The surface this nanobody covered ran from the face of a helix, across a short loop, to the exposed edge of a β-strand. It belonged to an I78 family peptidase inhibitor from Pseudomonas. Every structure here was computed, and every verdict on binding was inferred from those models, never measured.

The target's sequence was: MTNEEVLVVLNDLIGTAYAKSTKAQIGELTGRTRIVAPGEATTLDYDLGRIHIITGGNCLIEGFNFG

The nanobody started as: QVQLVESGGALVQPGGSLRLSCAASGFTSSDYVVRWYRQAPGKEREWVAAINSSGSFTTYEDSVKGRFTISRDDARNTVYLQMNSLKPEDTAVYYCAARELIRTPGGIYLDPAKHWGQGTQVTVSS

Folding the sequences together gives this model.
């Protein structure tokens, strides 16, 4: 699954609440294993396959990026 | 340019129903999320309901759960708020707001720019 295809799959999560189950849900939907929750520490490497979850006010998912 | 126009506000008796519409124009696709807000006289504007871009997920403020339903018709670029079992406490100006999804090769994001309609008045009184 390409990064572009991953973003199509994750589109429906935008605007929904972030929960502890969200990482597992993303892993199942995308087949990706490196998923970073909001505020979670990451290694200093750059990984184009790693998904970062972005939240805003009220813990709503506002986006995803790679790296 | 994006515009949102609310309609459907009216005077109704307690227990009545109304359907509000939020007509959107100027979006390049159906890739936007919508929230309904309301503002009663002398009160702060409060969130009421939200719908994601596909319509697959909806969420509601506790005081309206089971009475209000948000939906979207992408062919008409319109989001609806069906309001049933109306109470005097629901009296307010109702606003819709939208944020576009921005797609890049490196990610997908909600645009920080929030678009507002001008509001529609709902009055619930005997």
């Amino acid at each position: 699954m390409t990064n572009e295809e991953v973003l199509v799959v994750l589109n429906d999560l935008i605007g929904t609440a972030y929960a502890k189950s969200t990482k597992a849900q993303i892993g199942e939907l995308t087949g990706r294993t490196r998923i970073v929750a909001p505020g979670e520490a990451t290694t200093l490497d750059y990984d184009l396959g790693r998904i970062h979850i972005i939240t805003g006010g009220n813990c709503l998912i506002e986006g995803f990026n790679f790296g | 340019q994006v515009q949102l126009v609310e309609s459907g506000g009216a005077l109704v008796q307690p227990g009545g129903s109304l359907r509000l519409s939020c007509a959107a124009s100027g979006f390049t696709s159906s890739d936007y999320v919508v929230r309904w807000y309301r503002q009663a006289p002398g009160k702060e504007r409060e969130w009421v309901a939200a719908i994601n871009s596909s319509g697959s997920f909806t969420t509601y403020e506790d005081s309206v759960k089971g009475r209000f339903t948000i939906s979207r018709d992408d062919a008409r670029n319109t989001v609806y708020l069906q309001m049933n079992s109306l109470k005097p406490e629901d009296t307010a100006v109702y606003y819709c707001a939208a944020r576009e999804l921005i797609r890049t090769p490196g990610g997908i994001y909600l645009d920080p720019a929030k678009h507002w309609g001008q509001g529609t008045q709902v009055t619930v009184s005997s």

Residues were numbered sequentially along each chain, with no antibody scheme. At the outset, the binder's CDR2 hydrogen-bonded to target Asn11 and Asp12 on the helix. Its CDR3 paired backbone to backbone with target Glu62, Phe64 and Phe66, and gathered three hydrophobic side chains around target Ile14. Each round made replacements in the best binder so far, the incumbent, and was judged against it.

Round one tried N52Y, P105E and I108L, with no clear predicted change. The binder adopted a different pose: Tyr52 lay against target Glu4 and Val8 instead of bonding to Asp12, and Leu108 left target Ile14 and Phe64 for Asn3, Glu4 and Phe66. Binder Glu105 found no lasting partner. The starting design stayed.

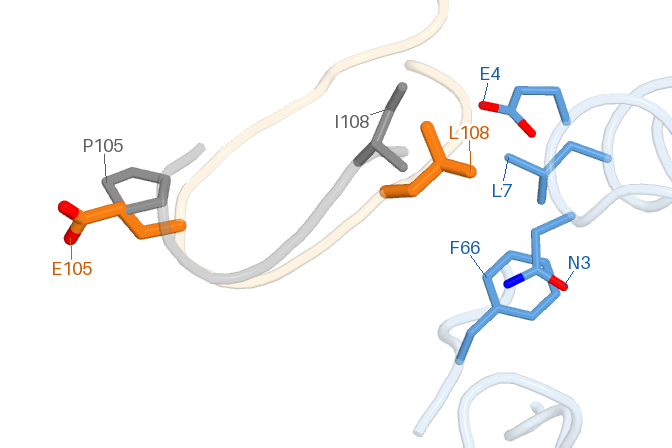
I108L and P105E near target Asn3, Glu4, Leu7 and Phe66, with the old binder overlaid on the new pose, old side chains gray, new ones orange and target residues blue. These views use one predicted model apiece and draw its polar contacts as dashes; the text goes by what most predictions agree on, which may be fewer bonds.

Next came R103P, G107N and Y109M, and the prediction held level. Proline gave up the arginine's hydrogen bond to target Asn11, while binder Asn107 and Met109 rested along the strand. Binder Gly106 traded its bond to target Phe66 for one to Glu4. These exchanges may have cancelled out, and none was kept.

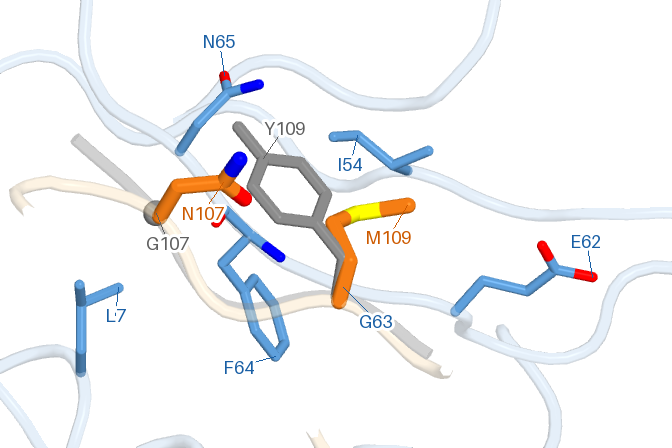
Y109M and G107N beside target Ile54, Glu62, Gly63 and Asn65.

R35Y with R103S brought neither a predicted gain nor a loss. In CDR1, tyrosine leaned on target Leu60 as arginine had. Serine dropped the bond to target Asn11, perhaps offset by fresh packing from binder Val33 and Trp47. The incumbent stood.

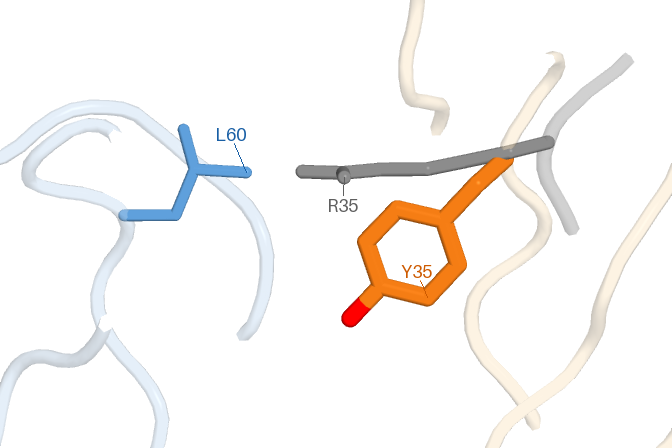
R35Y beside target Leu60.

Round four made one CDR3 replacement, L101I, for a large predicted gain and a new incumbent. Both side chains packed against target Ile14, so the contacts alone did not explain it. Isoleucine branches closer to the backbone, which may have improved the fit or steadied the loop.

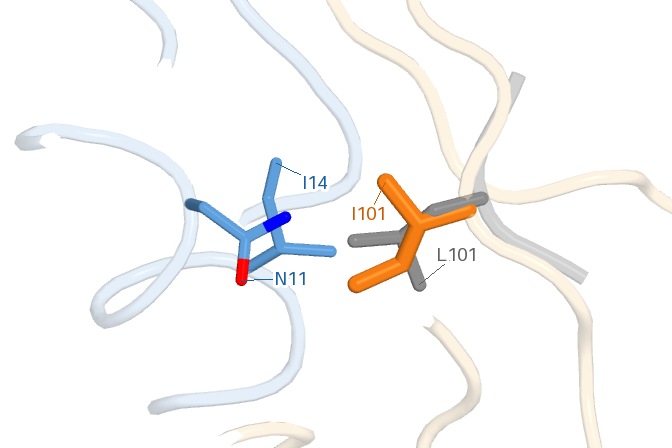
L101I with target Asn11 and Ile14.

I101L and K114A, in round five, produced a predicted loss and were dropped. Binder residue 101 still touched target Ile14, and residue 114 had no stable contact in either form. Given the previous round, the return to leucine was the likelier cause.

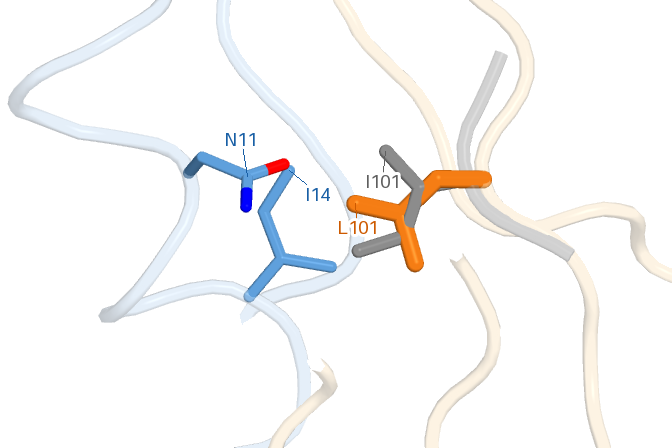
I101L with target Asn11 and Ile14.

With R35H and G106R, the prediction scarcely moved, and the incumbent remained. Histidine only grazed target Leu60. Binder Arg106 preserved glycine's bond to target Phe66, a backbone interaction that needed no particular side chain.

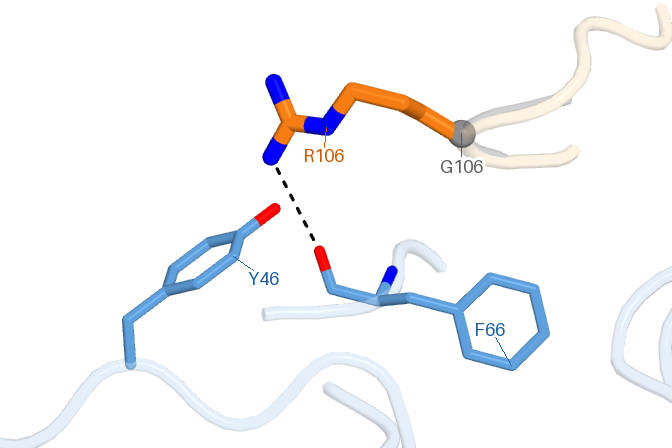
G106R near target Tyr46 and Phe66.

Round seven paired N52Y with G107V, and the predicted loss was large. Binder Asn52 had bonded to the backbone of target Asp12, and Gly107 had skimmed the strand. The variant could not be placed reliably, so crowding by the larger side chains was only a possible explanation.

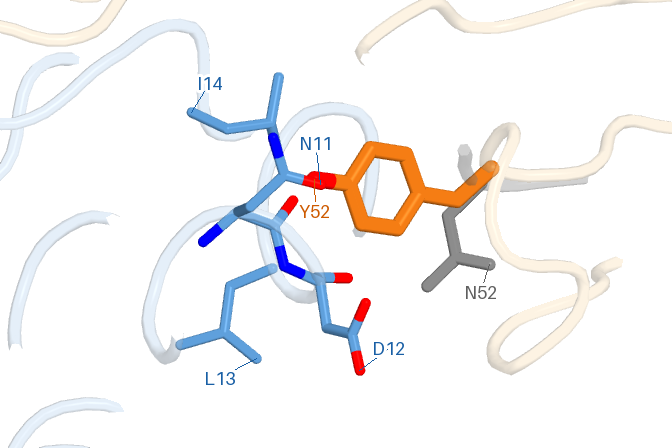
N52Y overlaid on the earlier design's pose, near target Asn11, Asp12, Leu13 and Ile14.

S54R and I108M followed, giving a predicted loss. Arginine replaced serine's hydrogen bond to target Asp12 with a salt bridge and reached the backbone of Val8. Methionine retained isoleucine's contacts and added target Leu10. The richer contacts did not account for the result, though confining two long, flexible side chains may have carried a cost.

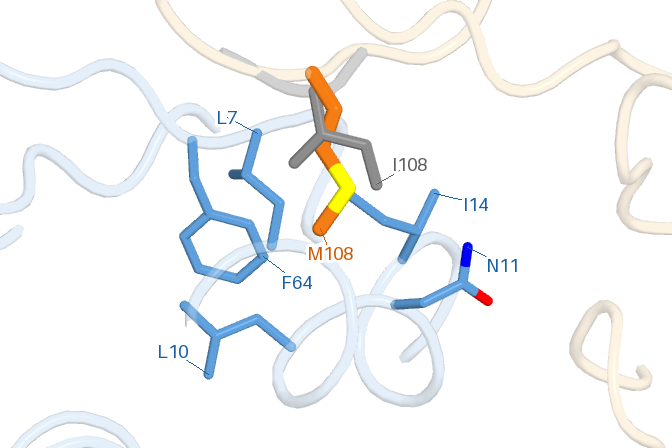
I108M among target Leu7, Leu10, Asn11, Ile14 and Phe64.

Round nine combined N52K, R99H and L110R, at a large predicted loss. No trustworthy pose emerged. The original residues had supplied, respectively, a bond to target Asp12, a salt bridge to Glu62 and packing against Ile14. Putting a charge beside that hydrophobic residue was plausibly harmful, but no replacement could be singled out.

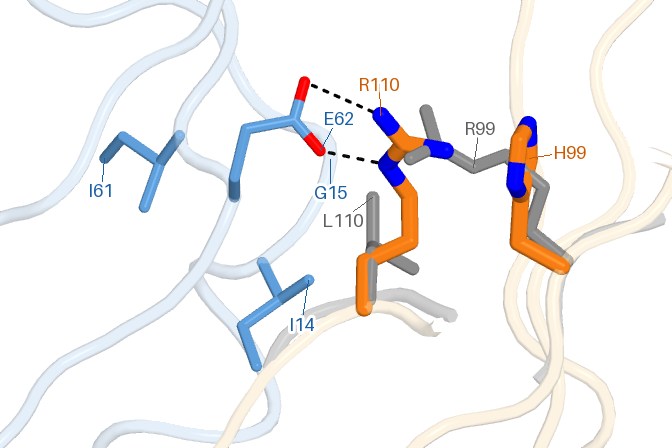
L110R and R99H near target Ile14, Gly15, Ile61 and Glu62.

F57R, R99N and G107S together left the prediction about even, and the incumbent in place. Binder Arg57 lay against target Leu13 as well as Thr16, and Ser107 bonded to the backbone of target Phe64. Possibly balancing this, the salt bridge to target Glu62 and the backbone bond to Phe66 disappeared.

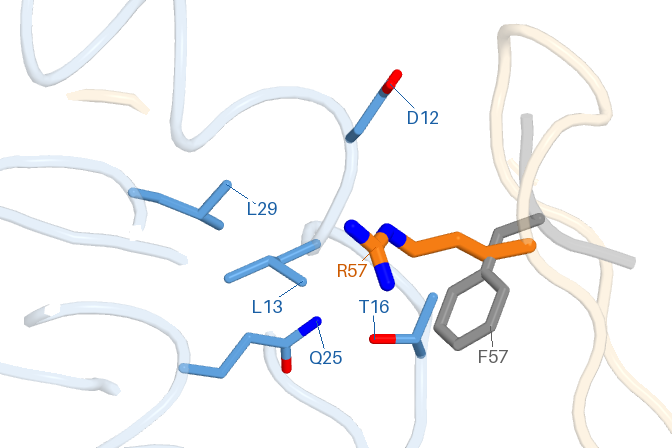
F57R with target Asp12, Leu13, Thr16, Gln25 and Leu29.

In round eleven, D31L and I108L led to a large predicted loss. The contacts offered little explanation: binder residue 31 still brushed target Asn11, and Leu108 kept isoleucine's partners while adding target Leu10. Either altered branching at 108 or a greasy residue at 31 could have been responsible.

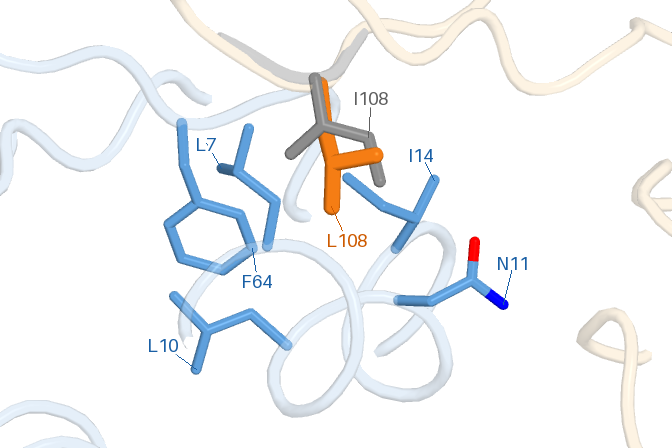
I108L among target Leu7, Leu10, Asn11, Ile14 and Phe64.

I101Y, tested alone, also came out as a large predicted loss. Tyrosine still met target Ile14 and added a bond to the backbone of Asn11, but binder Ser53 lost its own bond to that asparagine. The ring was probably too bulky for a site that suited isoleucine.

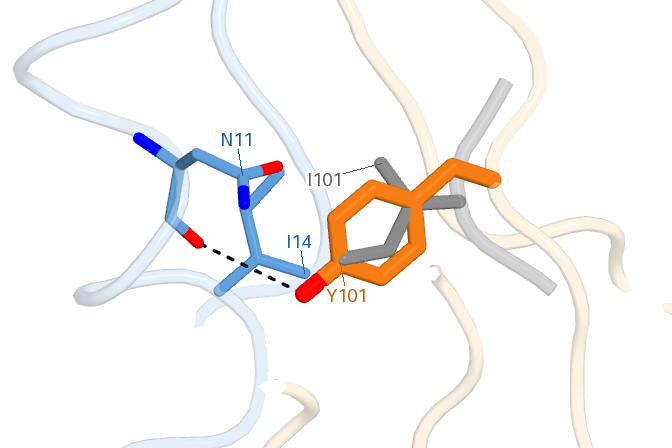
I101Y with target Asn11 and Ile14.

Round thirteen introduced N52K and S56Y, and a predicted loss resulted. Lysine bonded to target Asn11 and formed a salt bridge with Asp12. However, binder Tyr56 lost serine's bond to target Asp12, and binder Ser53 and Ser54 let go of the helix too. One charged pair apparently could not replace that network.

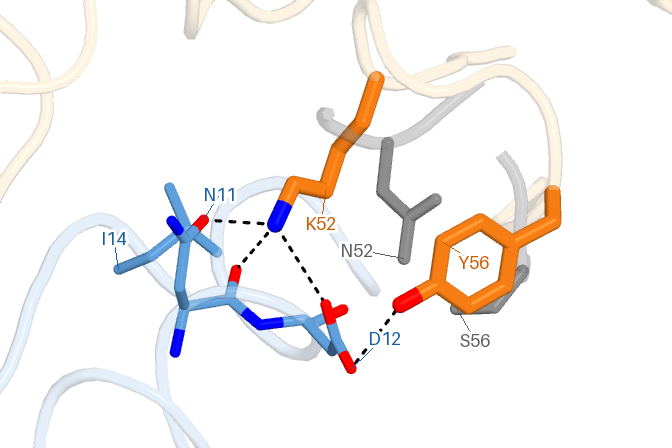
N52K and S56Y near target Asn11, Asp12 and Ile14.

D31N and F57R then yielded a predicted gain, and both entered the incumbent. In CDR1, Asn31 turned a glancing contact with target Asn11 into a hydrogen bond. Binder Arg57 again spanned target Leu13 and Thr16, where phenylalanine had packed only against Thr16, and binder Arg35 settled onto target Leu60. Either replacement, or both, may have helped.

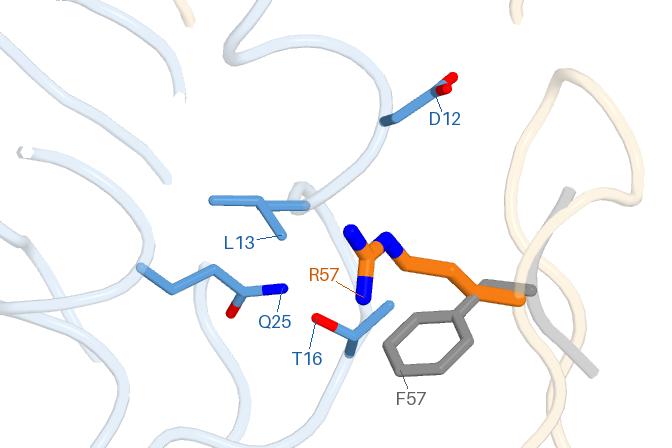
F57R with target Asp12, Leu13, Thr16 and Gln25.

Round fifteen's T58S and T104D made no appreciable predicted difference and were set aside. That fitted their peripheral positions: before and after, binder residue 58 had no regular partner and residue 104 only brushed target Leu7.

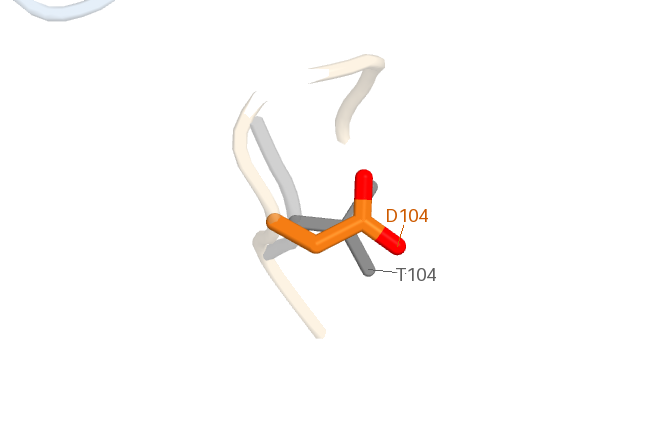
T104D, with no target residue close enough to draw.

Y109R, by itself in round sixteen, was predicted to be neutral, so the incumbent held. Tyrosine had packed against target Ile54 and Asn65, whereas arginine hardly reached Glu62 and Gly63. The ring's packing therefore seemed dispensable.

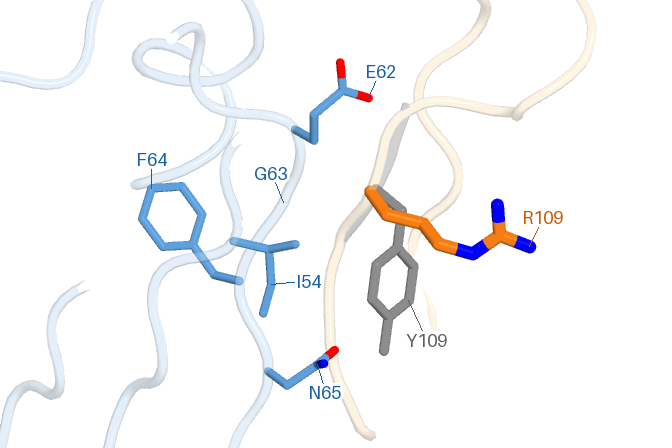
Y109R near target Ile54, Glu62, Gly63 and Asn65.

Round seventeen brought together T104D, Y109R and K114A for a predicted gain, and all three were kept. Binder Asp104 and Arg109 touched the target only lightly, and Ala114 made no lasting contact, but binder Arg35 gained a salt bridge to target Glu62. Redistributing charge around CDR3 may have encouraged that bridge. K114A was never tried alone, so its share remained unknown.

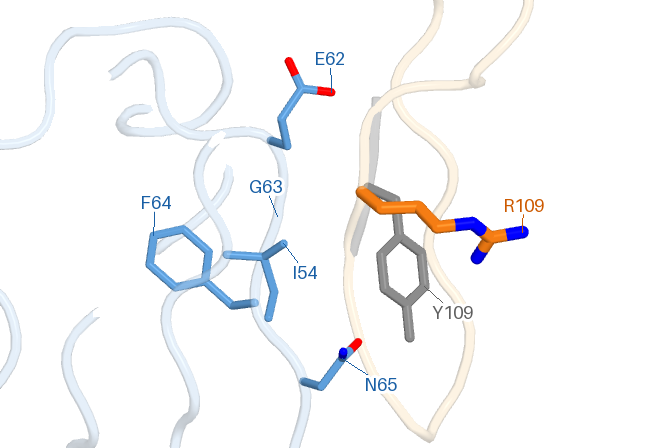
Y109R alongside target Ile54, Glu62, Gly63, Phe64 and Asn65.

That design was the best overall, a large predicted gain over the start. It carried D31N, F57R, L101I, T104D, Y109R and K114A, and read: QVQLVESGGALVQPGGSLRLSCAASGFTSSNYVVRWYRQAPGKEREWVAAINSSGSRTTYEDSVKGRFTISRDDARNTVYLQMNSLKPEDTAVYYCAAREIIRDPGGIRLDPAAHWGQGTQVTVSS

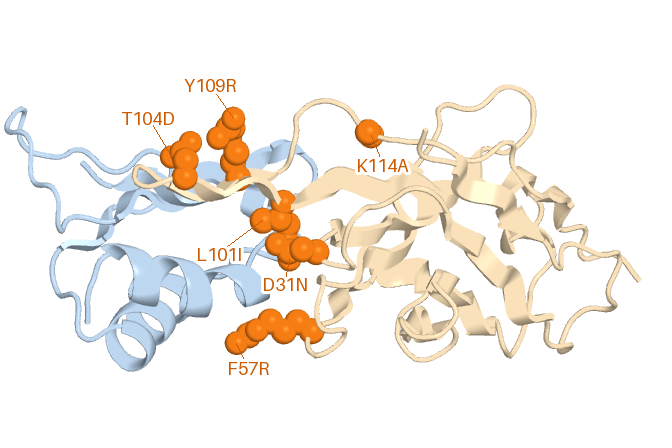
The final complex, with the target pale blue, the binder pale orange and side chains that differ from the start as orange spheres.

So what did this target want from a binder? The predictions favored branched aliphatic side chains around target Ile14, supplied by binder Ile101, Ile108 and Leu110, with the backbone at 106, 108 and 110 paired to the target's strand. The evidence was cleanest at 101, where isoleucine far outperformed both leucine and tyrosine. Against the helix they favored small polar residues: binder Asn31 and Ser53 for target Asn11, and binder Asn52, Ser54 and Ser56 for target Asp12. Around this core, binder Arg57 covered target Leu13 and Thr16, while binder Arg35 and Arg99 met the charge of target Glu62.

The predictions argued against an aromatic ring at binder position 101 and, less certainly because those replacements came in groups, against large residues at 52, 54 and 56, leucine at 31, a reshaped side chain at 108 or a charge at 110. Extra contacts were a poor guide on their own, since several replacements added them in designs that suffered a predicted loss.